The target is a GINS subunit domain-containing protein from unclassified Candidatus Bathyarchaeota.

Target sequence: MFENRVVRVAADRDSPEIELAGFKVGPFEKGKEYELRLWLARELEKAGIVHVRDEVLEPSGLRKIHWTERIQTVSRISSLPKGFYPRLRRLLSDLKESSRRDPERIREYELVRRLSQDIVDCRLKKIVSLASTLGQKDHLLKNLTVEEMDLYEKLNRTISEWRSEILKVE

Starting nanobody, numbered sequentially: QVQLVESGGGLVQAGGSLRLSCAASGFTFGRSYMYWYRQAPGKEREWVAAISKSGSKTEYADSVKGRFTISRDNAKNTVYLQMNSLKPEDTAVYYCYVLGGGEYWGQGTQVTVSA

Folding the sequences together gives this model.
């Protein structure tokens, strides 16, 4: 499914026309951009000929993110790939659509959905911890996504207001 | 009742610039994070840029970073996409998108970049 998507790649070196799995691709000029099917782009990327310009969120990449999120303590937070949440929603939507047409794929969708939920839960705990923390935390805030920054700001404001009110003395 | 209306598309030569606008209504604009997406012929719709509710944080796809700038004017309920150093590969229909109580898309505005 995702492997048939067209993606943009940049050529990392000059290459003559290549035949790959019955398809002719190229030639490529170093520094120029091309549009290729994802599976083909990945094969050429393995060969060092191109690299994918547009980030594509794949289930294997999601597992690596999940592992990182699970092992980090709640007092630490690292960056996610750019546009993580929009791309995650796209991945889940595509897998859900695929599972409706092919019941054999319903297990893949459910596994990735659970993985995604756990990542979000891990991030949420860290964001809540960050929003509750006093002091200098700019170096951690830069690691939040656009969506997470909005959540953080709302939580931080609400928590700060509550603290001020509950300790107010006249 | 959410309405998103994109404008500012057109035909431009490679290296040129365009500024897209998305006028929003039917929801609390300042409480929504806004996105730009694009869809080239025969391709899937792809994420381009995102901006936080306050405008304090932005993110961009690698293909447009350094060339495109997303911004918002909460007083005018409008999100913008400034597109500089345009390439033929940027040719697409550009969509404004909001995620809130549901998923809402604008109608799109065509951007065509000639060689």
């Amino acid at each position: 499914m995702f492997e048939n998507r067209v993606v943009r790649v940049a050529a990392d070196r000059d290459s003559p026309e290549i035949e790959l799995a019955g398809f002719k691709v190229g030639p490529f000029e170093k520094g120029k951009e091309y549009e290729l099917r994802l599976w083909l782009a990945r094969e050429l990327e393995k060969a060092g000929i191109v690299h994918v310009r547009d980030e594509v969120l794949e289930p294997s990449g999601l597992r690596k993110i999940h592992w990182t999120e699970r092992i980090q303590t709640v007092s630490r937070i690292s960056s996610l790939p750019k546009g993580f949440y929009p791309r995650l929603r796209r991945l889940l939507s595509d897998l859900k659509e695929s599972s409706r047409r092919d019941p054999e794929r319903i297990r893949e969708y459910e596994l990735v959905r659970r993985l995604s939920q756990d990542i979000v839960d891990c991030r949420l705990k860290k964001i809540v911890s960050l929003a509750s923390t006093l002091g200098q935390k700019d170096h951690l805030l830069k690691n939040l996504t656009v969506e997470e920054m909005d959540l953080y700001e709302k939580l931080n404001r609400t928590i700060s207001e509550w603290r001020s009110e509950i300790l107010k003395v006249e | 009742q959410v309405q998103l209306v994109e404008s500012g598309g057109g035909l431009v030569q490679a290296g040129g610039s365009l500024r897209l606008s998305c006028a929003a209504s039917g929801f609390t604009f300042g409480r929504s994070y806004m996105y730009w997406y694009r869809q080239a012929p025969g391709k899937e719709r792809e994420w381009v840029a995102a901006i936080s509710k306050s405008g304090s944080k932005t993110e961009y796809a690698d293909s447009v970073k350094g060339r495109f700038t997303i911004s918002r004017d909460n007083a005018k309920n409008t999100v913008y996409l400034q597109m500089n150093s345009l390439k033929p590969e940027d040719t697409a229909v550009y969509y404004c998108y909001v995620l809130g109580g549901g998923e809402y898309w604008g109608q799109g505005t065509q951007v065509t970049v000639s060689a």

Every structure and binding outcome here comes from prediction, with nothing measured.

## Design 1

Q: Binder Y33, in CDR1, packs against target E147 and D150, while K53, in CDR2, touches D150. Does changing Y to L at position 33 and K to R at 53 do anything to binding at all?

A: Not really, the prediction is neutral, and the starting design remains the running best. Leucine keeps both contacts and adds target V146, and arginine forms a salt bridge with D150. Position 33 apparently can manage without a ring.

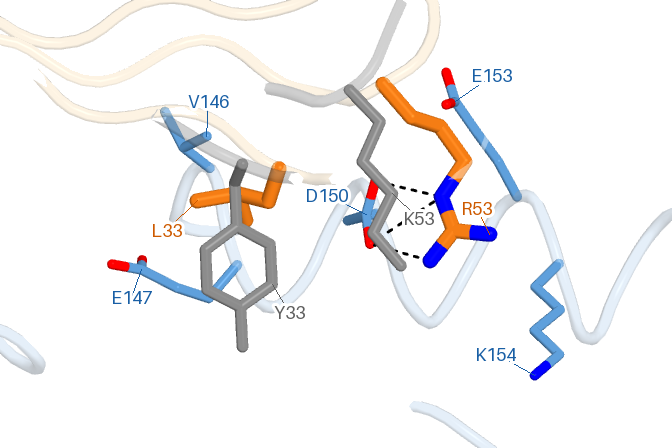
Y33L and K53R near target V146, E147 and D150, with old side chains gray, new ones orange and target residues blue. Each close-up shows one of several predicted models, with close polar atoms joined by dashes; the text counts only contacts that most of the models share.

## Design 2

Q: Binder E59, in CDR2, hydrogen-bonds to the target's G83 backbone, and E103, in CDR3, pairs with target R89. If we change E to K at position 59 and E to L at 103, do we lose affinity?

A: Yes, predicted affinity falls sharply, and no reliable binding arrangement emerges. Removing two acids that face target regions carrying K82 and R89 may spoil the charge match.

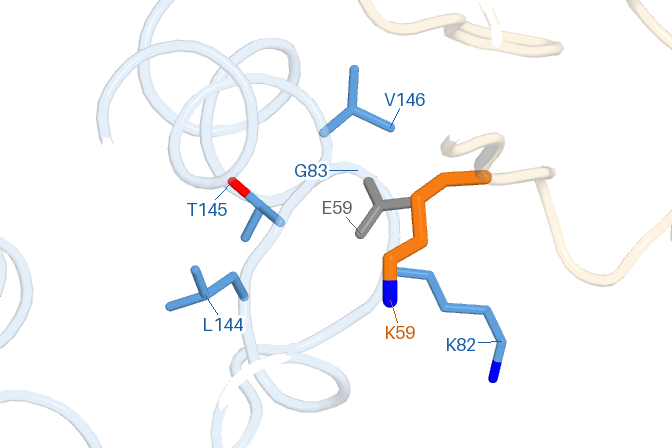
E59K laid onto the earlier pose, near target K82, G83 and V146.

## Design 3

Q: In CDR2, binder S52 grazes target V146 and D150, and K57 bonds to the K142 and L144 backbone. Could you tell me whether S to N at position 52 and K to R at 57 improve affinity?

A: Yes, predicted affinity improves, making this the running best. Asparagine packs against V146 and hydrogen-bonds to D150, while arginine bonds to the L141 and L144 backbone. Binder Y37 also gains contacts with target P86 and R90. The longer side chains probably reach their partners better, though their contributions cannot be separated.

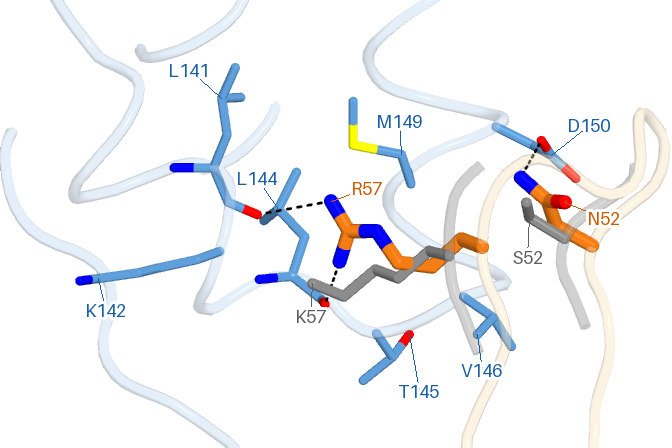
S52N and K57R near target L141, L144, V146 and D150.

## Design 4

Q: Binder M34, in CDR1, has no lasting target contact, while R57 holds the target's L141 and L144 backbone. Does M to N at position 34, with R to K at 57, affect binding?

A: Yes, it weakens predicted binding. N34 makes no steady contact either. Lysine bonds to K142 in place of L141, and binder Y37 loses its contacts. Arginine's broader hydrogen-bonding group may seat the binder better.

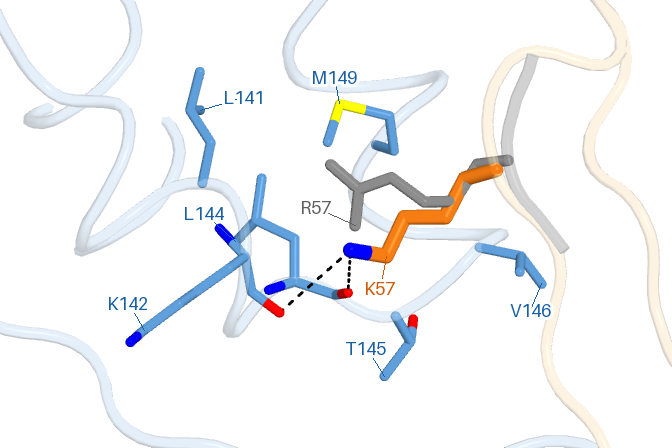
R57K near target L141, K142 and L144.

## Design 5

Q: Binder S32, in CDR1, also lacks steady contacts. If we change S to V at position 32 and R to K at backbone-binding position 57, do we lose affinity?

A: Yes, computed affinity falls. Valine gains no partner, lysine keeps only the backbone bond to target L144, and binder Y37 again lets go. Two losses sharing this lysine suggest it is responsible, although neither tests it alone.

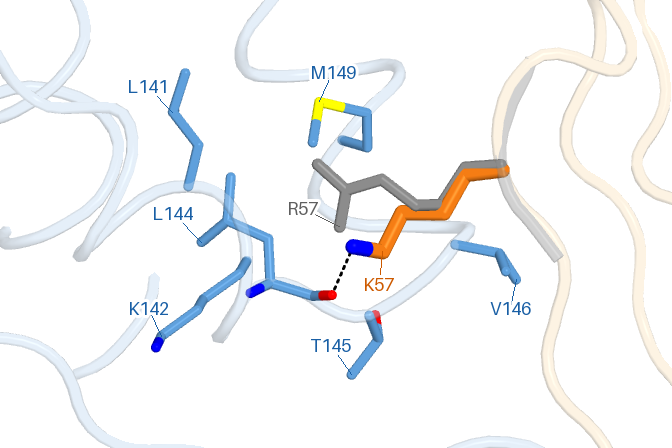
R57K beside target L144, T145, V146 and M149.

## Design 6

Q: Binder R57 also packs against target V146 and M149, and Y97, in CDR3, hydrogen-bonds to target R89. Do R to V at position 57 and Y to W at 97 improve affinity?

A: No, predicted affinity is steady, and design 3 stays the running best. Valine gives up the backbone bonds but keeps the packing, while tryptophan lies against target P86 and R89. That added surface may offset the loss, so arginine is not indispensable.

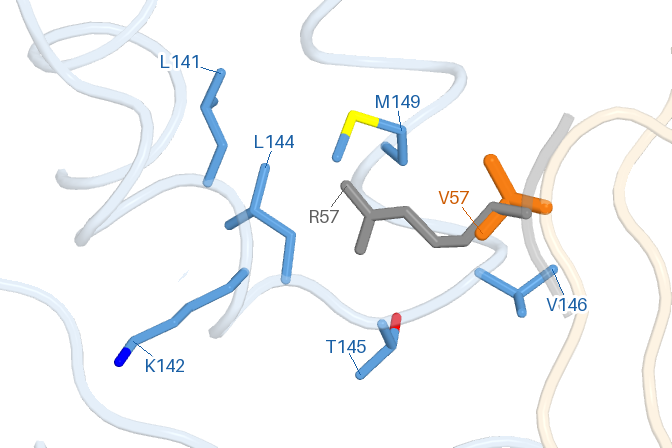
R57V beside target V146 and M149.

## Design 7

Q: Binder Y33 and Y35 both hydrogen-bond to target E147, through its backbone in Y33's case. Does Y to M at position 33, with Y to F at 35, change binding?

A: Yes, it greatly weakens modelled binding. Both hydrogen bonds vanish, leaving methionine against E147 and phenylalanine against target P86. Since leucine was tolerated at 33 earlier, the missing hydroxyl at 35 is the likelier cause.

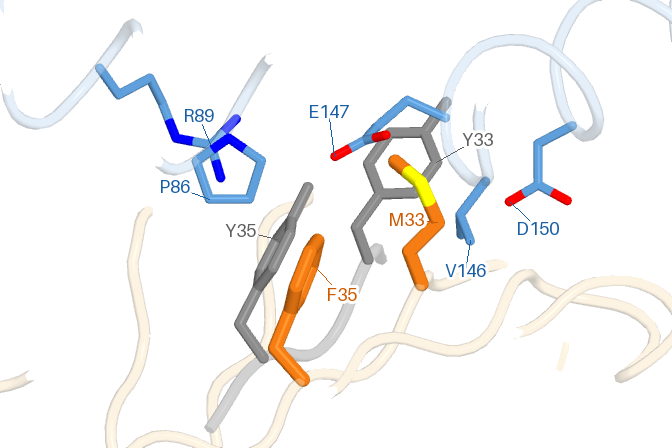
Y33M and Y35F near target P86, E147 and D150.

## Design 8

Q: Binder R57 bonds to the target backbone, and E59 touches target K82 and G83. If we change R to L at position 57 and E to Y at 59, do we lose affinity?

A: Yes, expected affinity plunges, with no convincing placement of the binder. Since a nonpolar residue at 57 was tolerated once, suspicion falls on replacing the acid beside K82 with a bulky ring.

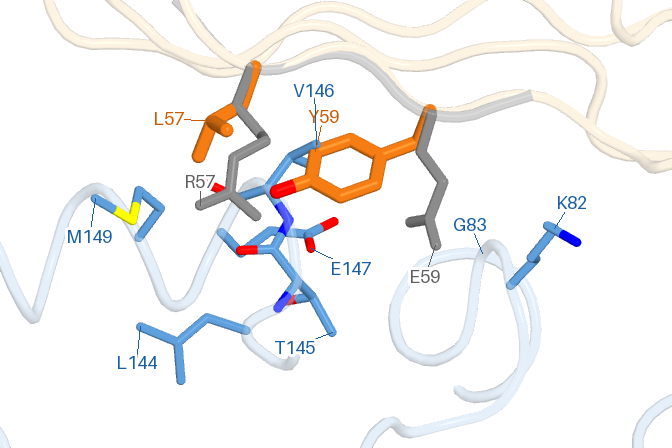
R57L and E59Y laid onto the earlier pose, near target K82, G83 and V146.

## Design 9

Q: Binder N52 hydrogen-bonds to target D150, and E59 to the G83 backbone. Would N to H at position 52 and E to W at 59 improve affinity?

A: No, predicted affinity drops steeply, and the complex is too uncertain to read. Either ring could crowd the interface, and once again a large loss accompanies replacing E59.

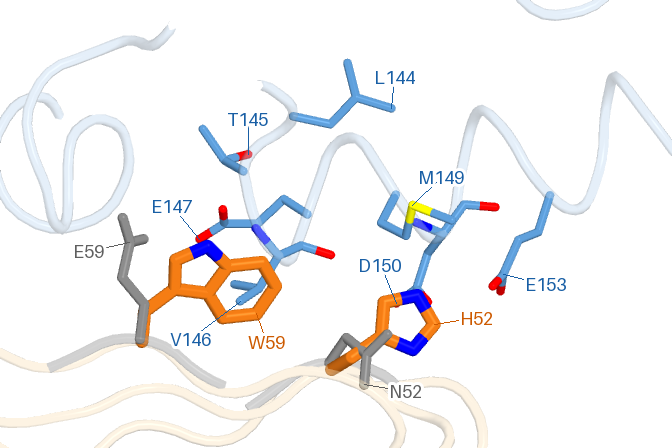
N52H and E59W laid onto the earlier pose, near target V146, E147 and D150.

## Design 10

Q: Binder N52 and R57 both pack against target V146. Does N to Y at position 52, with R to E at 57, do anything to binding?

A: Yes, predicted binding is far weaker, and no dependable arrangement appears. Tyrosine may be too large here, and glutamate cannot donate hydrogen bonds to backbone carbonyls as arginine can.

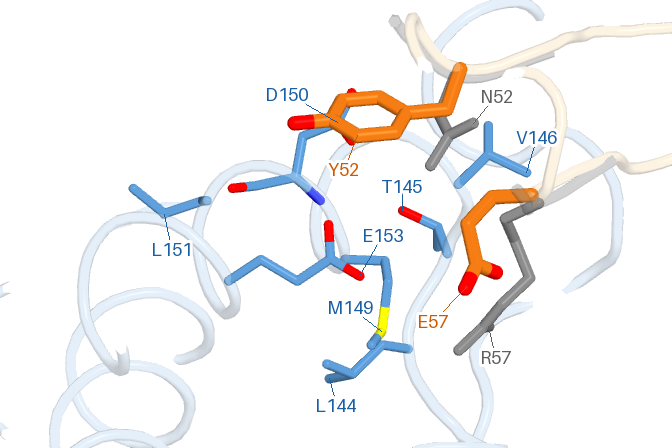
N52Y and R57E laid onto the earlier pose, near target V146, M149 and D150.

## Design 11

Q: In CDR2, binder A50 just brushes target V146, and S56 has no steady partner. If we change A to P at position 50 and S to T at 56, do we lose affinity?

A: Yes, modelled affinity falls a long way. Proline packs against V146 and threonine hydrogen-bonds to target E153, but the binder shifts and its Y37 loses P86 and R90. Proline may distort the binder's backbone, outweighing these local gains.

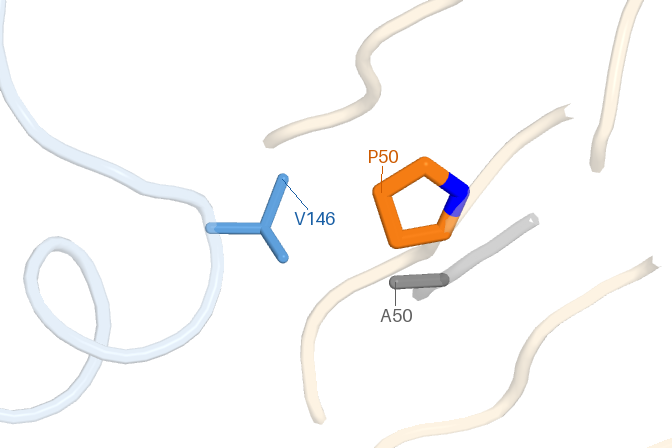
A50P beside target V146.

## Design 12

Q: Binder A50 sits near target V146, which R57 packs against. Can you tell me whether A to Y at position 50 and R to L at 57 improve affinity?

A: No, computed affinity drops heavily, leaving no trustworthy complex. Tyrosine may not fit alanine's space, and leucine cannot make arginine's side-chain hydrogen bonds.

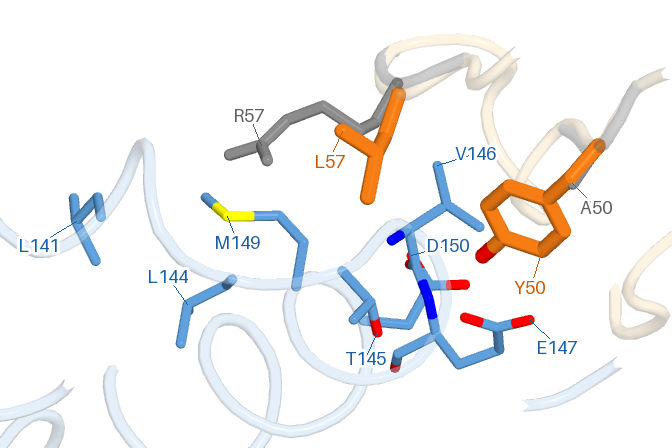
A50Y and R57L laid onto the earlier pose, near target L144, V146 and M149.

## Design 13

Q: Binder Y35 touches target P86 and E147, and R57 holds the L141 and L144 backbone. Does Y to W at position 35, with R to V at 57, affect binding?

A: Yes, it severely weakens predicted binding, and the binder's placement becomes uncertain. Valine was tolerated in design 6, albeit alongside W97, so the larger ring at 35, lacking a hydroxyl for E147, is the stronger suspect.

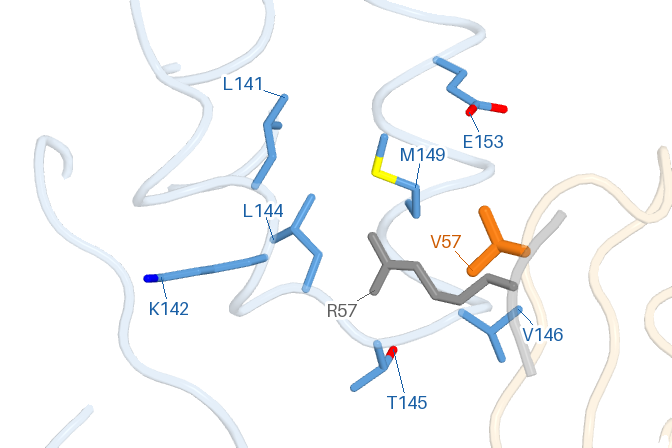
R57V laid onto the earlier pose, near target L144, V146 and M149.

## Design 14

Q: Neither R31 nor M34, in the binder's CDR1, steadily touches the target. If we change R to D at position 31 and M to G at 34, do we lose affinity?

A: No, we gain predicted affinity, and this becomes the running best. Neither new residue makes steady contact, although binder framework residue D62 gains a salt bridge with target R5 and a backbone hydrogen bond to R42. Direct contacts do not explain the gain; loop shape or overall charge may contribute.

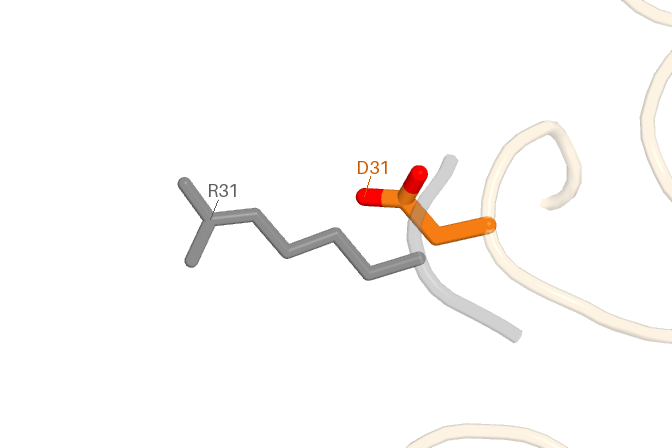
R31D, with no target residue close enough to draw.

## Design 15

Q: In CDR3, binder Y97 hydrogen-bonds to target R89 and L99 packs against it. Do Y to D at position 97 and L to N at 99 improve affinity?

A: No, predicted affinity drops. Aspartate finds no steady partner despite its opposite charge, and asparagine only skims R89. These smaller polar residues probably lack the reach and surface to hold it.

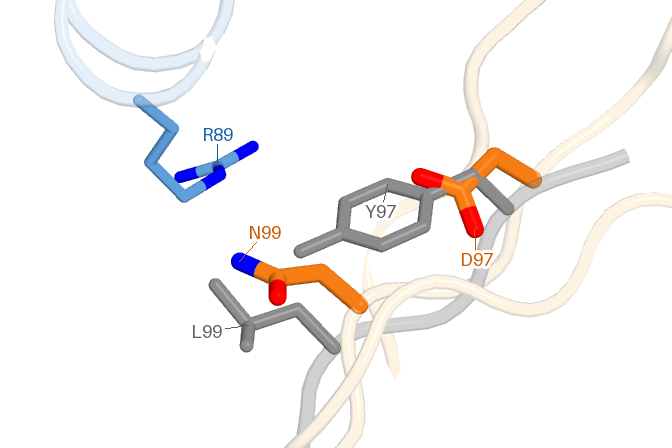
Y97D and L99N near target R89.

## The overall best

Design 14 is the overall best, with predicted binding far better than at the start. It carries R to D at position 31, M to G at 34, S to N at 52 and K to R at 57.

Final sequence: QVQLVESGGGLVQAGGSLRLSCAASGFTFGDSYGYWYRQAPGKEREWVAAINKSGSRTEYADSVKGRFTISRDNAKNTVYLQMNSLKPEDTAVYYCYVLGGGEYWGQGTQVTVSA

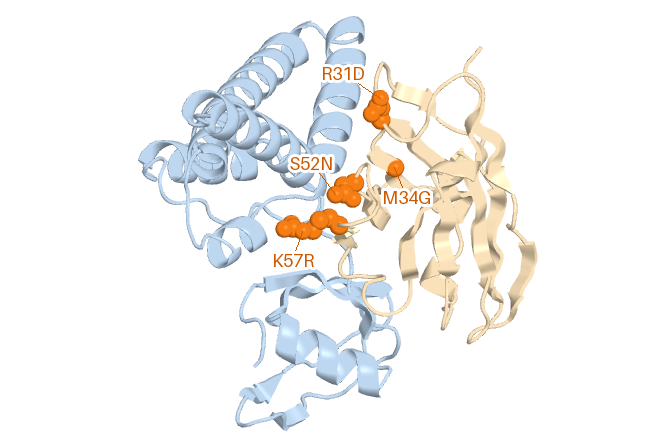
The final complex, with the target pale blue, the binder pale orange and side chains that differ from the start as orange spheres.

Along the target helix bearing V146, E147 and D150, the predictions favor binder tyrosine at 35 to bond with E147, a small residue at 50 and compact, polar asparagine at 52. At 57 they favor arginine over lysine for reaching the neighboring backbone, though valine can serve alongside W97. Positions 33 and 53 tolerate leucine and arginine, respectively.

Around target K82 to R89, they favor keeping acids at binder positions 59 and 103, an aromatic at 97 and leucine at 99. Framework Y37 and W47 also contact this patch but were never varied. Away from direct contact, the pair D31 and G34 is favored.

The predictions argue against rings at 50, 52 or 59, a positive charge at 59, an acid at 57, losing the hydroxyl at 35, and short polar residues at 97 and 99. Because every design paired mutations, each single-position preference remains an inference.